Exploring a nanobody's interface with a retrotransposon polyprotein

The target was an 87-residue sequence, possibly a single domain, from the retrovirus-related Pol polyprotein of transposon TNT 1-94 in Triticinae. Its binding site was a mostly helical surface that mixed hydrophobic side chains with polar and charged ones.

Target sequence: MALRSKLDDIKKLDSSAITYFNKIKVLADTLTSIGRPLSDEEFASYVIKGLDAEYDNLAEAVHNAKPPLPPHELFSRLLFTEQRIEA

The binder was a 119-residue nanobody, which began as: QVQLVESGGGLVQAGGSLRLSCAASGYISSIFVMGWYRQAPGKERELVAGIITEDDHTYYADSVKGRFTISRDNAKNTVYLQMNSLKPEDTAVYYCAAPLADGDYEKYWGQGTQVTVSS

Co-folded model of the target and the binder:
Amino acid sequence: MALRSKLDDIKKLDSSAITYFNKIKVLADTLTSIGRPLSDEEFASYVIKGLDAEYDNLAEAVHNAKPPLPPHELFSRLLFTEQRIEA
Amino acid sequence: QVQLVESGGGLVQAGGSLRLSCAASGYISSIFVMGWYRQAPGKERELVAGIITEDDHTYYADSVKGRFTISRDNAKNTVYLQMNSLKPEDTAVYYCAAPLADGDYEKYWGQGTQVTVSS
């Protein structure tokens, strides 16, 4: 529970998409190492949960994705969305 | 570039205690997590404990909860693993690791320190 509690608390705010995603990935990899891996859906939910309203279109796309986005595709979309917002 | 140096390993009888240290140097402001892993002969490297540098949030493998405590001296950039009630099953090489969040995902490892628990 301690790792999942921390995952709920991580927010992107003013950090880069790369740094934000890597923080979540570090904790997800740690869960895998103790035999409690996140599904792609769970991983994506944690990534979306820490984003503010500027990312609502991305969040909707992720929630509607079937099958759930794998982490590498989610990262690409997060990075692309960040670049559009900062433009 | 981060350098990690472990110390404090040794030989101890079952029920005993050891304290491991991991000193970090170099570009340490980028460290998100400092953790301890261990590898016994013929086994894969496994998590022992970790501490998140932002808020000192800690986590432990089930096999060590209540016996091991991870802590950090922020001023000296050193992480400690206090190992109490040691068992022969704790015998392993203990490695310090520092996964970074900045830039490309990288994980730095120390050289390892041997812990041997005799019955």
């Amino acid at each position: 529970m301690a790792l999942r509690s921390k995952l709920d608390d991580i927010k992107k705010l003013d950090s880069s998409a790369i740094t934000y995603f890597n923080k979540i990935k570090v904790l997800a990899d740690t869960l895998t190492s103790i035999g409690r891996p996140l599904s792609d859906e769970e991983f994506a939910s944690y990534v979306i949960k820490g984003l503010d309203a500027e990312y609502d279109n991305l969040a909707e796309a992720v929630h509607n994705a079937k099958p759930p986005l794998p982490p590498h595709e989610l990262f690409s979309r997060l990075l692309f969305t960040e670049q559009r917002i900062e433009a | 570039q981060v350098q990690l140096v472990e110390s404090g390993g040794g030989l101890v009888q079952a029920g005993g205690s050891l304290r491991l240290s991991c000193a970090a140097s170099g570009y340490i402001s980028s460290i998100f997590v400092m953790g301890w892993y261990r590898q016994a002969p013929g086994k894969e490297r496994e998590l022992v404990a970790g501490i998140i540098t932002e808020d000192d949030h800690t986590y432990y493998a089930d096999s060590v909860k209540g016996r091991f405590t991870i802590s950090r001296d922020n001023a000296k950039n050193t992480v400690y693993l206090q190992m109490n009630s040691l068992k022969p099953e704790d015998t392993a090489v203990y490695y310090c690791a520092a996964p970074l969040a900045d830039g490309d995902y990288e994980k730095y490892w120390g050289q390892g320190t041997q812990v041997t628990v005799s019955s």

Numbering runs sequentially along each chain, with no antibody scheme. All structures and binding changes here were predicted by computation, and none was confirmed by measurement. Each trial made substitutions in the parent, the best design up to that point, and was compared with it.

Trial 1 was F32K+D102L. The binder's F32, in CDR1, lay against the target's K23, V26 and L27, while D102, in CDR3, hydrogen-bonded to target T19. Against the parent, the variant lost heavily on predicted affinity. It had no reliable pose to inspect, but a lysine would be an awkward neighbour for hydrophobic residues and another lysine, and a leucine side chain cannot hydrogen-bond.

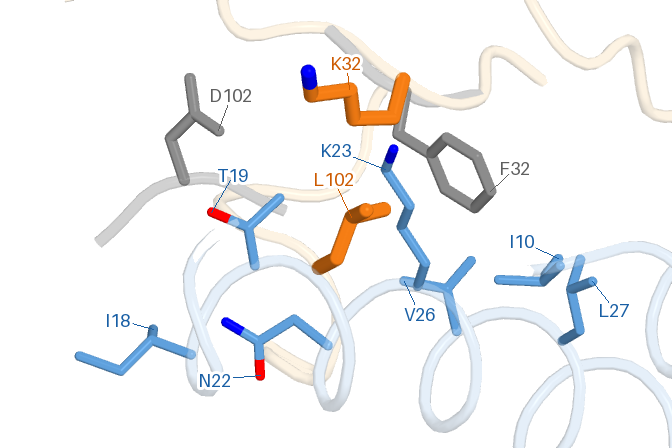
F32K+D102L laid onto the parent's pose near target T19, K23, V26 and L27, with old side chains gray, new ones orange and target residues blue. Throughout, dashed lines are the polar contacts of just the one model drawn; a bond that most other predictions lack is treated as absent in the text.

Trial 2, A101Q+D102T, changed adjacent CDR3 residues. A101 touched the target's K23 and made a backbone hydrogen bond to its N22, next to the bond from D102 to T19. The variant was predicted to lose affinity. Its placement was uncertain, so neither the longer glutamine nor the missing aspartate could be singled out.

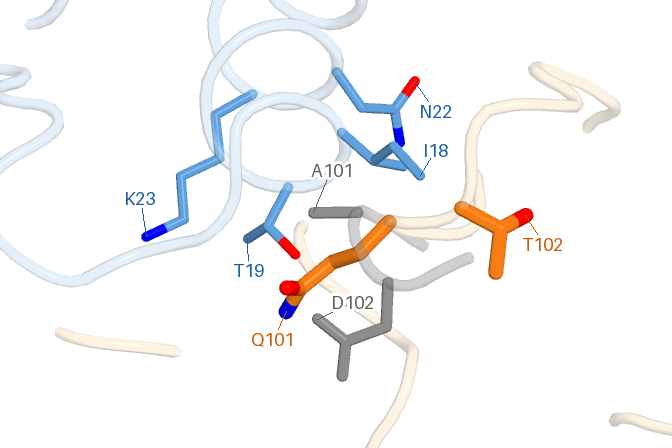
A101Q+D102T beside target T19, N22 and K23.

Trial 3 moved to CDR2 with E54S+D55G. E54 formed a salt bridge with the target's K23, and D55 formed one with its K6. The substitutions made the binder bind far worse in the prediction, and no dependable pose emerged. Both lysines would have been left without their acidic partners, a likely cost, and glycine may also have loosened the loop.

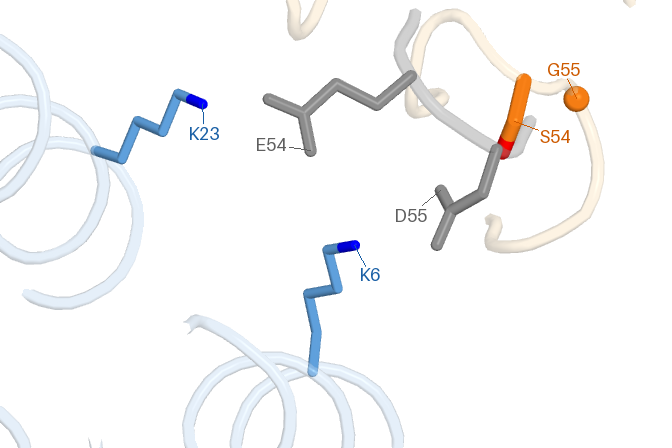
E54S+D55G laid onto the parent's pose by target K6 and K23.

Trial 4 was E54R+Y105D. E54 paired with target K23, while Y105, in CDR3, rested on the target's N22 and V26 and hydrogen-bonded to its D29. The combination was computed to be strongly affinity-lowering. The model could not place it with confidence, but each substitution risked repulsion: arginine near K23, and aspartate near D29.

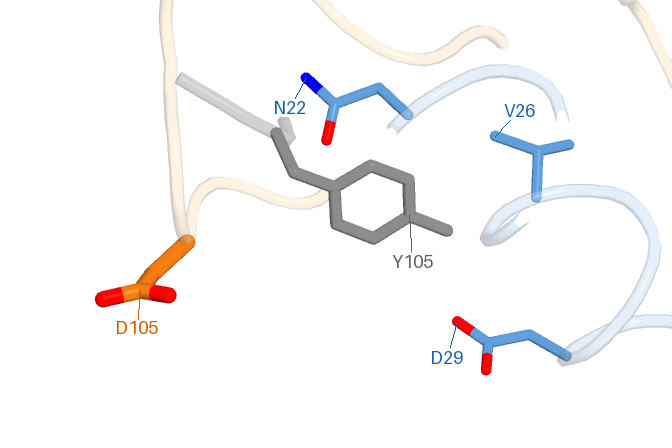
Y105D laid onto the parent's pose by target N22, V26 and D29.

Trial 5 tested A101V alone, at the alanine that contacted target K23 and bonded to N22 through its backbone. With it in place, the binder was expected to bind better. Valine kept those interactions and also packed against N22, and the binder's Y105 now reached target K25. A slightly larger hydrophobic side chain probably filled spare room without disturbing the backbone. This variant became the parent.

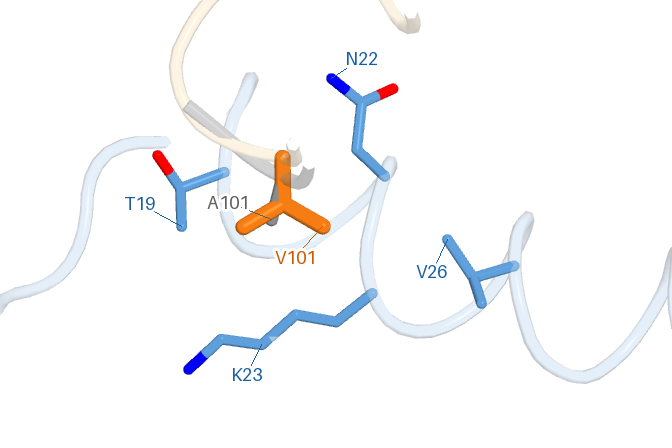
A101V among target T19, N22, K23 and V26.

Trial 6 was V101R+G103T. V101 sat against the target's N22 and K23, and both it and G103 made backbone hydrogen bonds to N22. On predicted affinity, the variant fell far behind the parent, and its pose was unresolved. Arginine would bring bulk and positive charge close to K23, while threonine might not tolerate a backbone shape that suited glycine.

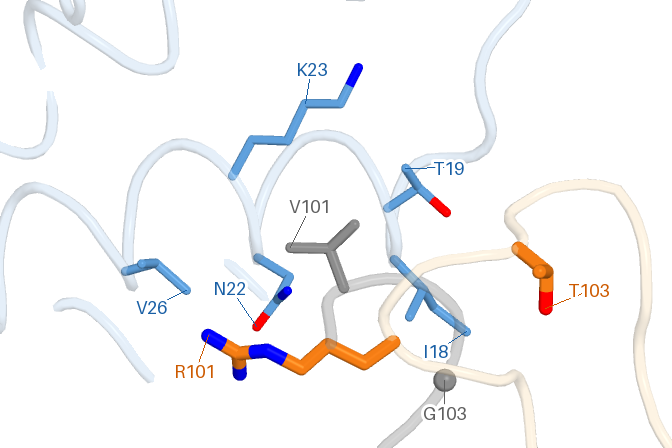
V101R+G103T near target T19, N22, K23 and V26.

Trial 7, I52Y+V101I, enlarged two side chains. I52, in CDR2, touched the target's K6 and L27, and V101 touched its N22 and K23. The variant lost a great deal of modelled affinity. Crowding was a possible cause, but without a trustworthy pose or separate tests, it could not be pinned on either position.

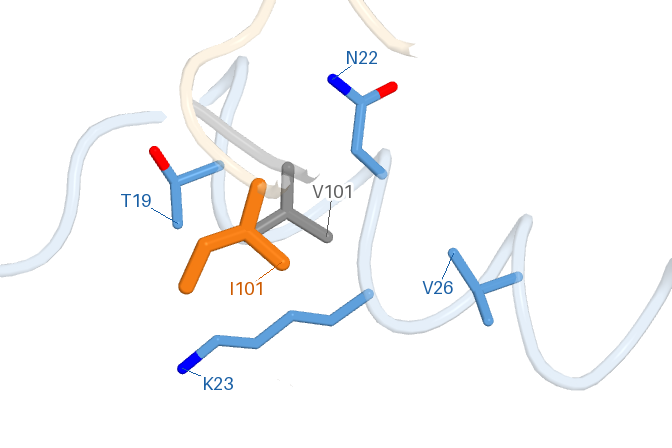
V101I laid onto the parent's pose by target N22, K23 and V26.

Trial 8 was H57F+Y105L. H57, in CDR2, leaned on target K6 and hydrogen-bonded to the backbone of A2. Y105 covered the target's N22, K25 and V26 and hydrogen-bonded to D29. The pair made the binder bind better, according to the prediction. F57 packed against A2 and K6, and L105 kept the contacts with N22, K25 and V26. Both hydrogen bonds disappeared, as did a salt bridge the parent had made between its E54 and target K6. Exposed polar bonds compete with water, so snug hydrophobic contact may have been worth more, though neither substitution could be credited alone. Both were carried forward.

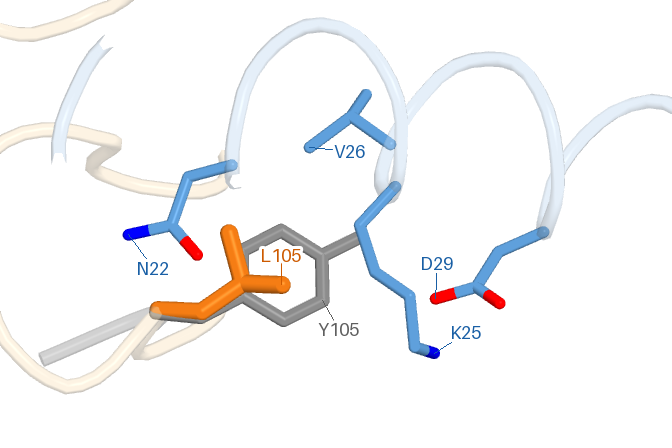
Y105L against target N22, K25, V26 and D29.

Trial 9, D55E+L105Y, lengthened the acid paired with target K6 and restored tyrosine where leucine touched N22, K25 and V26. It was predicted to be sharply affinity-lowering. E55 still formed the salt bridge and also packed on K6, but Y105 contacted only K25. That suggested a shifted binding mode rather than a simple reversal, since tyrosine had reached N22 and V26 in earlier designs.

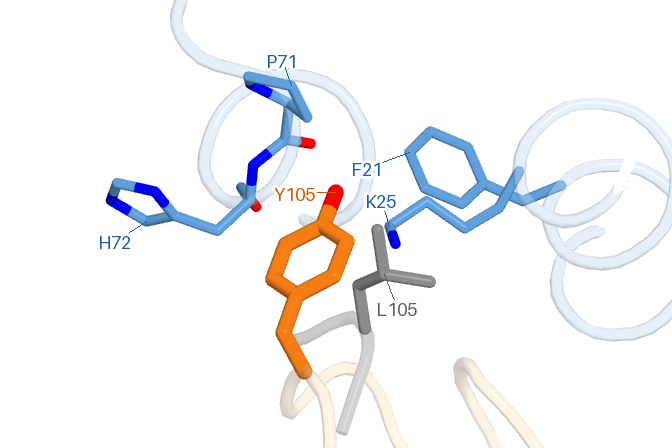
L105Y, with the parent laid onto the variant's pose, near target F21, K25, P71 and H72.

Trial 10 was L105E, replacing the same leucine on the target's N22, K25 and V26. With glutamate there, the binder was expected to bind worse. E105 made a salt bridge with K25, but it gave up the leucine's packing and came close to the negatively charged D29. The new ion pair apparently could not pay for those costs.

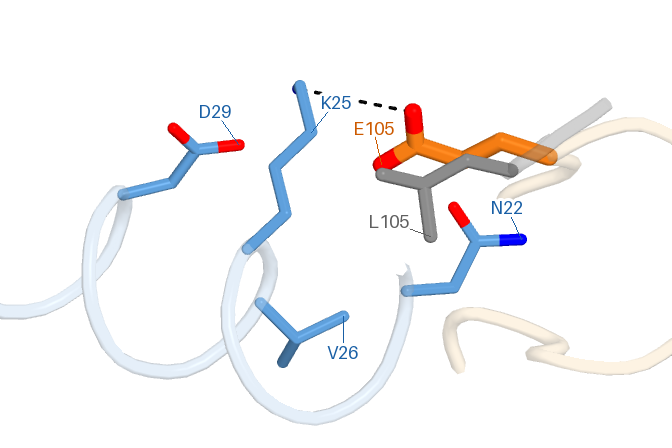
L105E by target N22, K25, V26 and D29.

Trial 11 was Y59H, at a CDR2 tyrosine lying on the target's L3 and T30. The variant lost to the parent on computed affinity. Histidine touched the same residues, so the contacts did not explain the drop. Its smaller, more polar ring may have covered L3 less well.

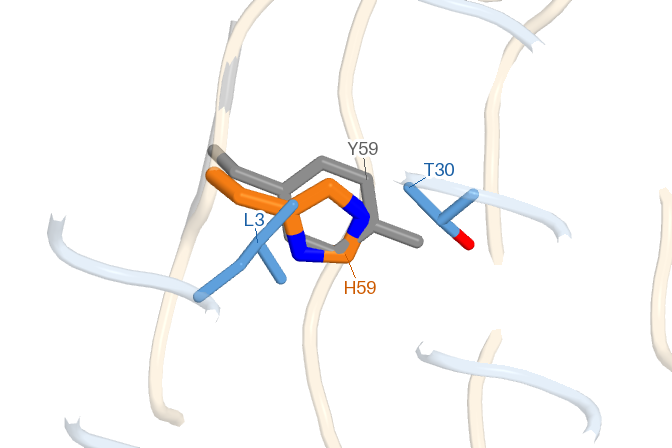
Y59H next to target L3 and T30.

Trial 12, F32I, changed the ring that met the target's K23, V26 and L27. The variant was predicted to lose much of its affinity. Isoleucine reached the same residues, and the binder's Y59 picked up target I34, but CDR2 suffered elsewhere: I52 lost L27, F57 lost K6, and E54 lost its salt bridge to K23. The flat ring probably helped seat the whole binder in a way that a branched side chain could not.

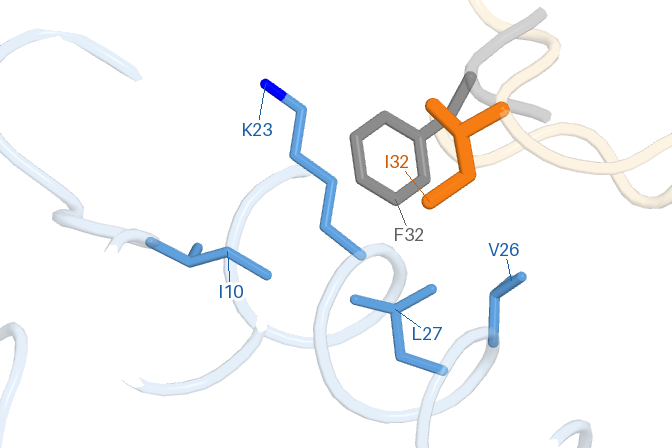
F32I among target I10, K23, V26 and L27.

Trial 13 was P99A+D104P, both in CDR3. P99 rested on target V26, and D104 had no lasting contact with the target. Together the substitutions made the binder bind better in the model. A99 only grazed V26 and P104 only brushed N22, but framework residue L47 gained contacts with the target's T30 and I34. Moving the proline may have reshaped the loop and let the framework settle closer. This variant became the parent.

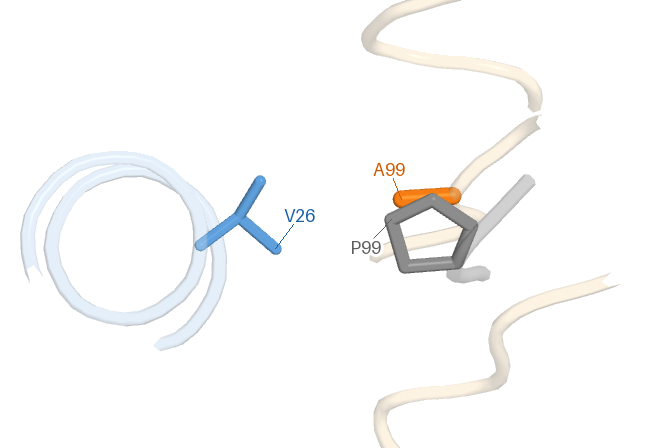
P99A beside target V26.

Trial 14 was F57Y+D102G. F57 packed against the target's A2 and K6, and D102 hydrogen-bonded to its T19. The pair was predicted to be roughly affinity-preserving. Y57 kept the packing and added a hydrogen bond to the A2 backbone, while G102 hardly reached T19 and the binder's V101 lost its backbone bond to N22. Gains and losses may have cancelled, and the parent was retained.

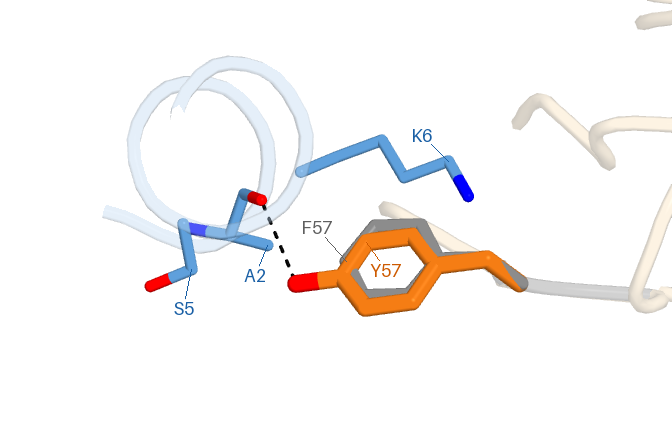
F57Y near target A2, S5 and K6.

Trial 15, D55Q+F57Y, altered the aspartate paired with target K6 and the ring on A2 and K6. With these in place, the binder was expected to bind worse. Q55 made only glancing contact with K6. Y57 again packed on A2 and bonded to its backbone but left K6, and the binder's L105 lost K25. Since tyrosine had been tolerated in the previous trial, the missing charge at 55 was the likelier cause.

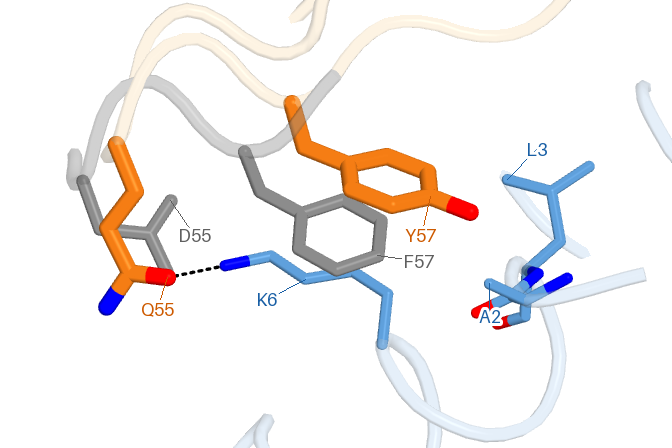
D55Q+F57Y by target A2, L3 and K6.

Trial 16 was F32V+Y59N. In this parent, F32 touched the target's K23 and L27, and Y59 touched its L3. Against the parent, the variant lost badly on predicted affinity. No credible pose was found, but the result agreed with the earlier losses when either ring was replaced by something smaller.

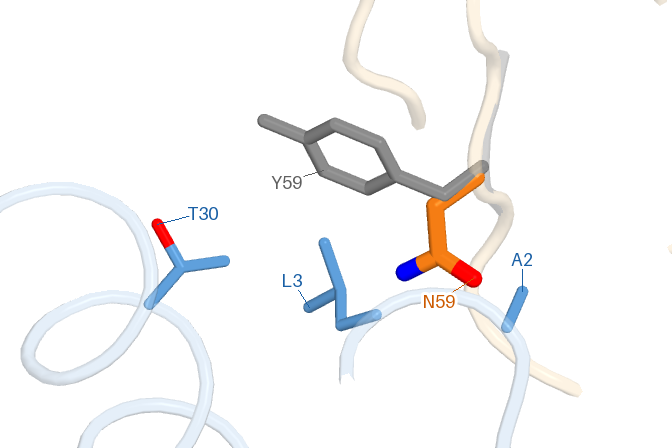
Y59N laid onto the parent's pose near target A2, L3 and T30.

Trial 17 was D55R+A99R. D55 held the salt bridge to target K6, and A99 lay just within reach of V26. The variant suffered a large loss of computed affinity. R99 packed on V26 and paired with target D29, but R55 found no stable contact, and the binder's L47 lost T30 and I34. Reversing the charge facing K6 probably hurt, and the bulk at 99 may have pushed the framework away.

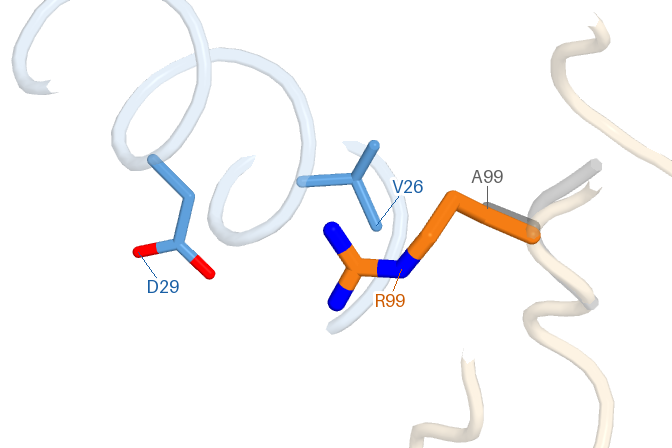
A99R beside target V26 and D29.

The best design overall came from trial 13 and carried H57F+P99A+A101V+D104P+Y105L. It was predicted to bind far better than the starting nanobody, with a confidently modelled interface.

Final sequence: QVQLVESGGGLVQAGGSLRLSCAASGYISSIFVMGWYRQAPGKERELVAGIITEDDFTYYADSVKGRFTISRDNAKNTVYLQMNSLKPEDTAVYYCAAALVDGPLEKYWGQGTQVTVSS

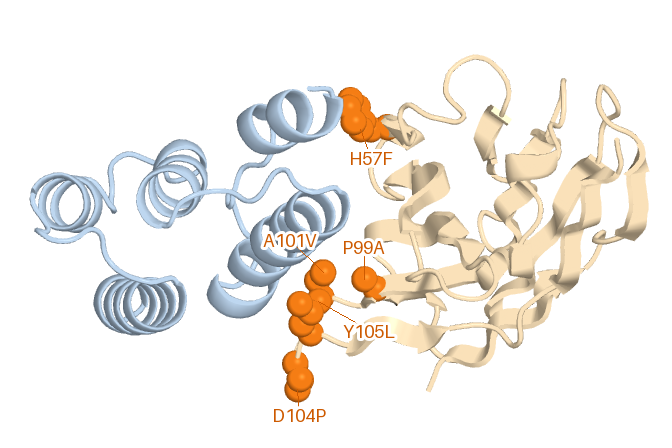
The final complex, with the target pale blue, the binder pale orange and side chains that differ from the start shown as orange spheres.

For this target, the predictions favored aromatic and hydrophobic packing flanked by acids. The binder did best with phenylalanine at 32 on the target's K23 and L27, tyrosine at 59 on L3, and an aromatic ring at 57 on A2 and K6. I52 added packing on K6 and L27, and L47 on T30 and I34. E54 and D55 answered the target's K23 and K6, and every variant that changed either fared worse, although always with a second substitution present.

In CDR3, the predictions favored compact hydrophobic side chains, valine at 101 and leucine at 105, around the target's N22, K23, K25 and V26, along with the pairing of A99 and P104. The backbones of 101 and G103 bonded to N22, while the bond from D102 to T19 seemed more negotiable. They argued against shrinking the rings at 32 and 59, placing positive charge opposite the target's lysines, or putting an acid at 105 beside D29. Variants with larger residues at 52 and 101 also did poorly, and a new salt bridge did not make up for lost packing.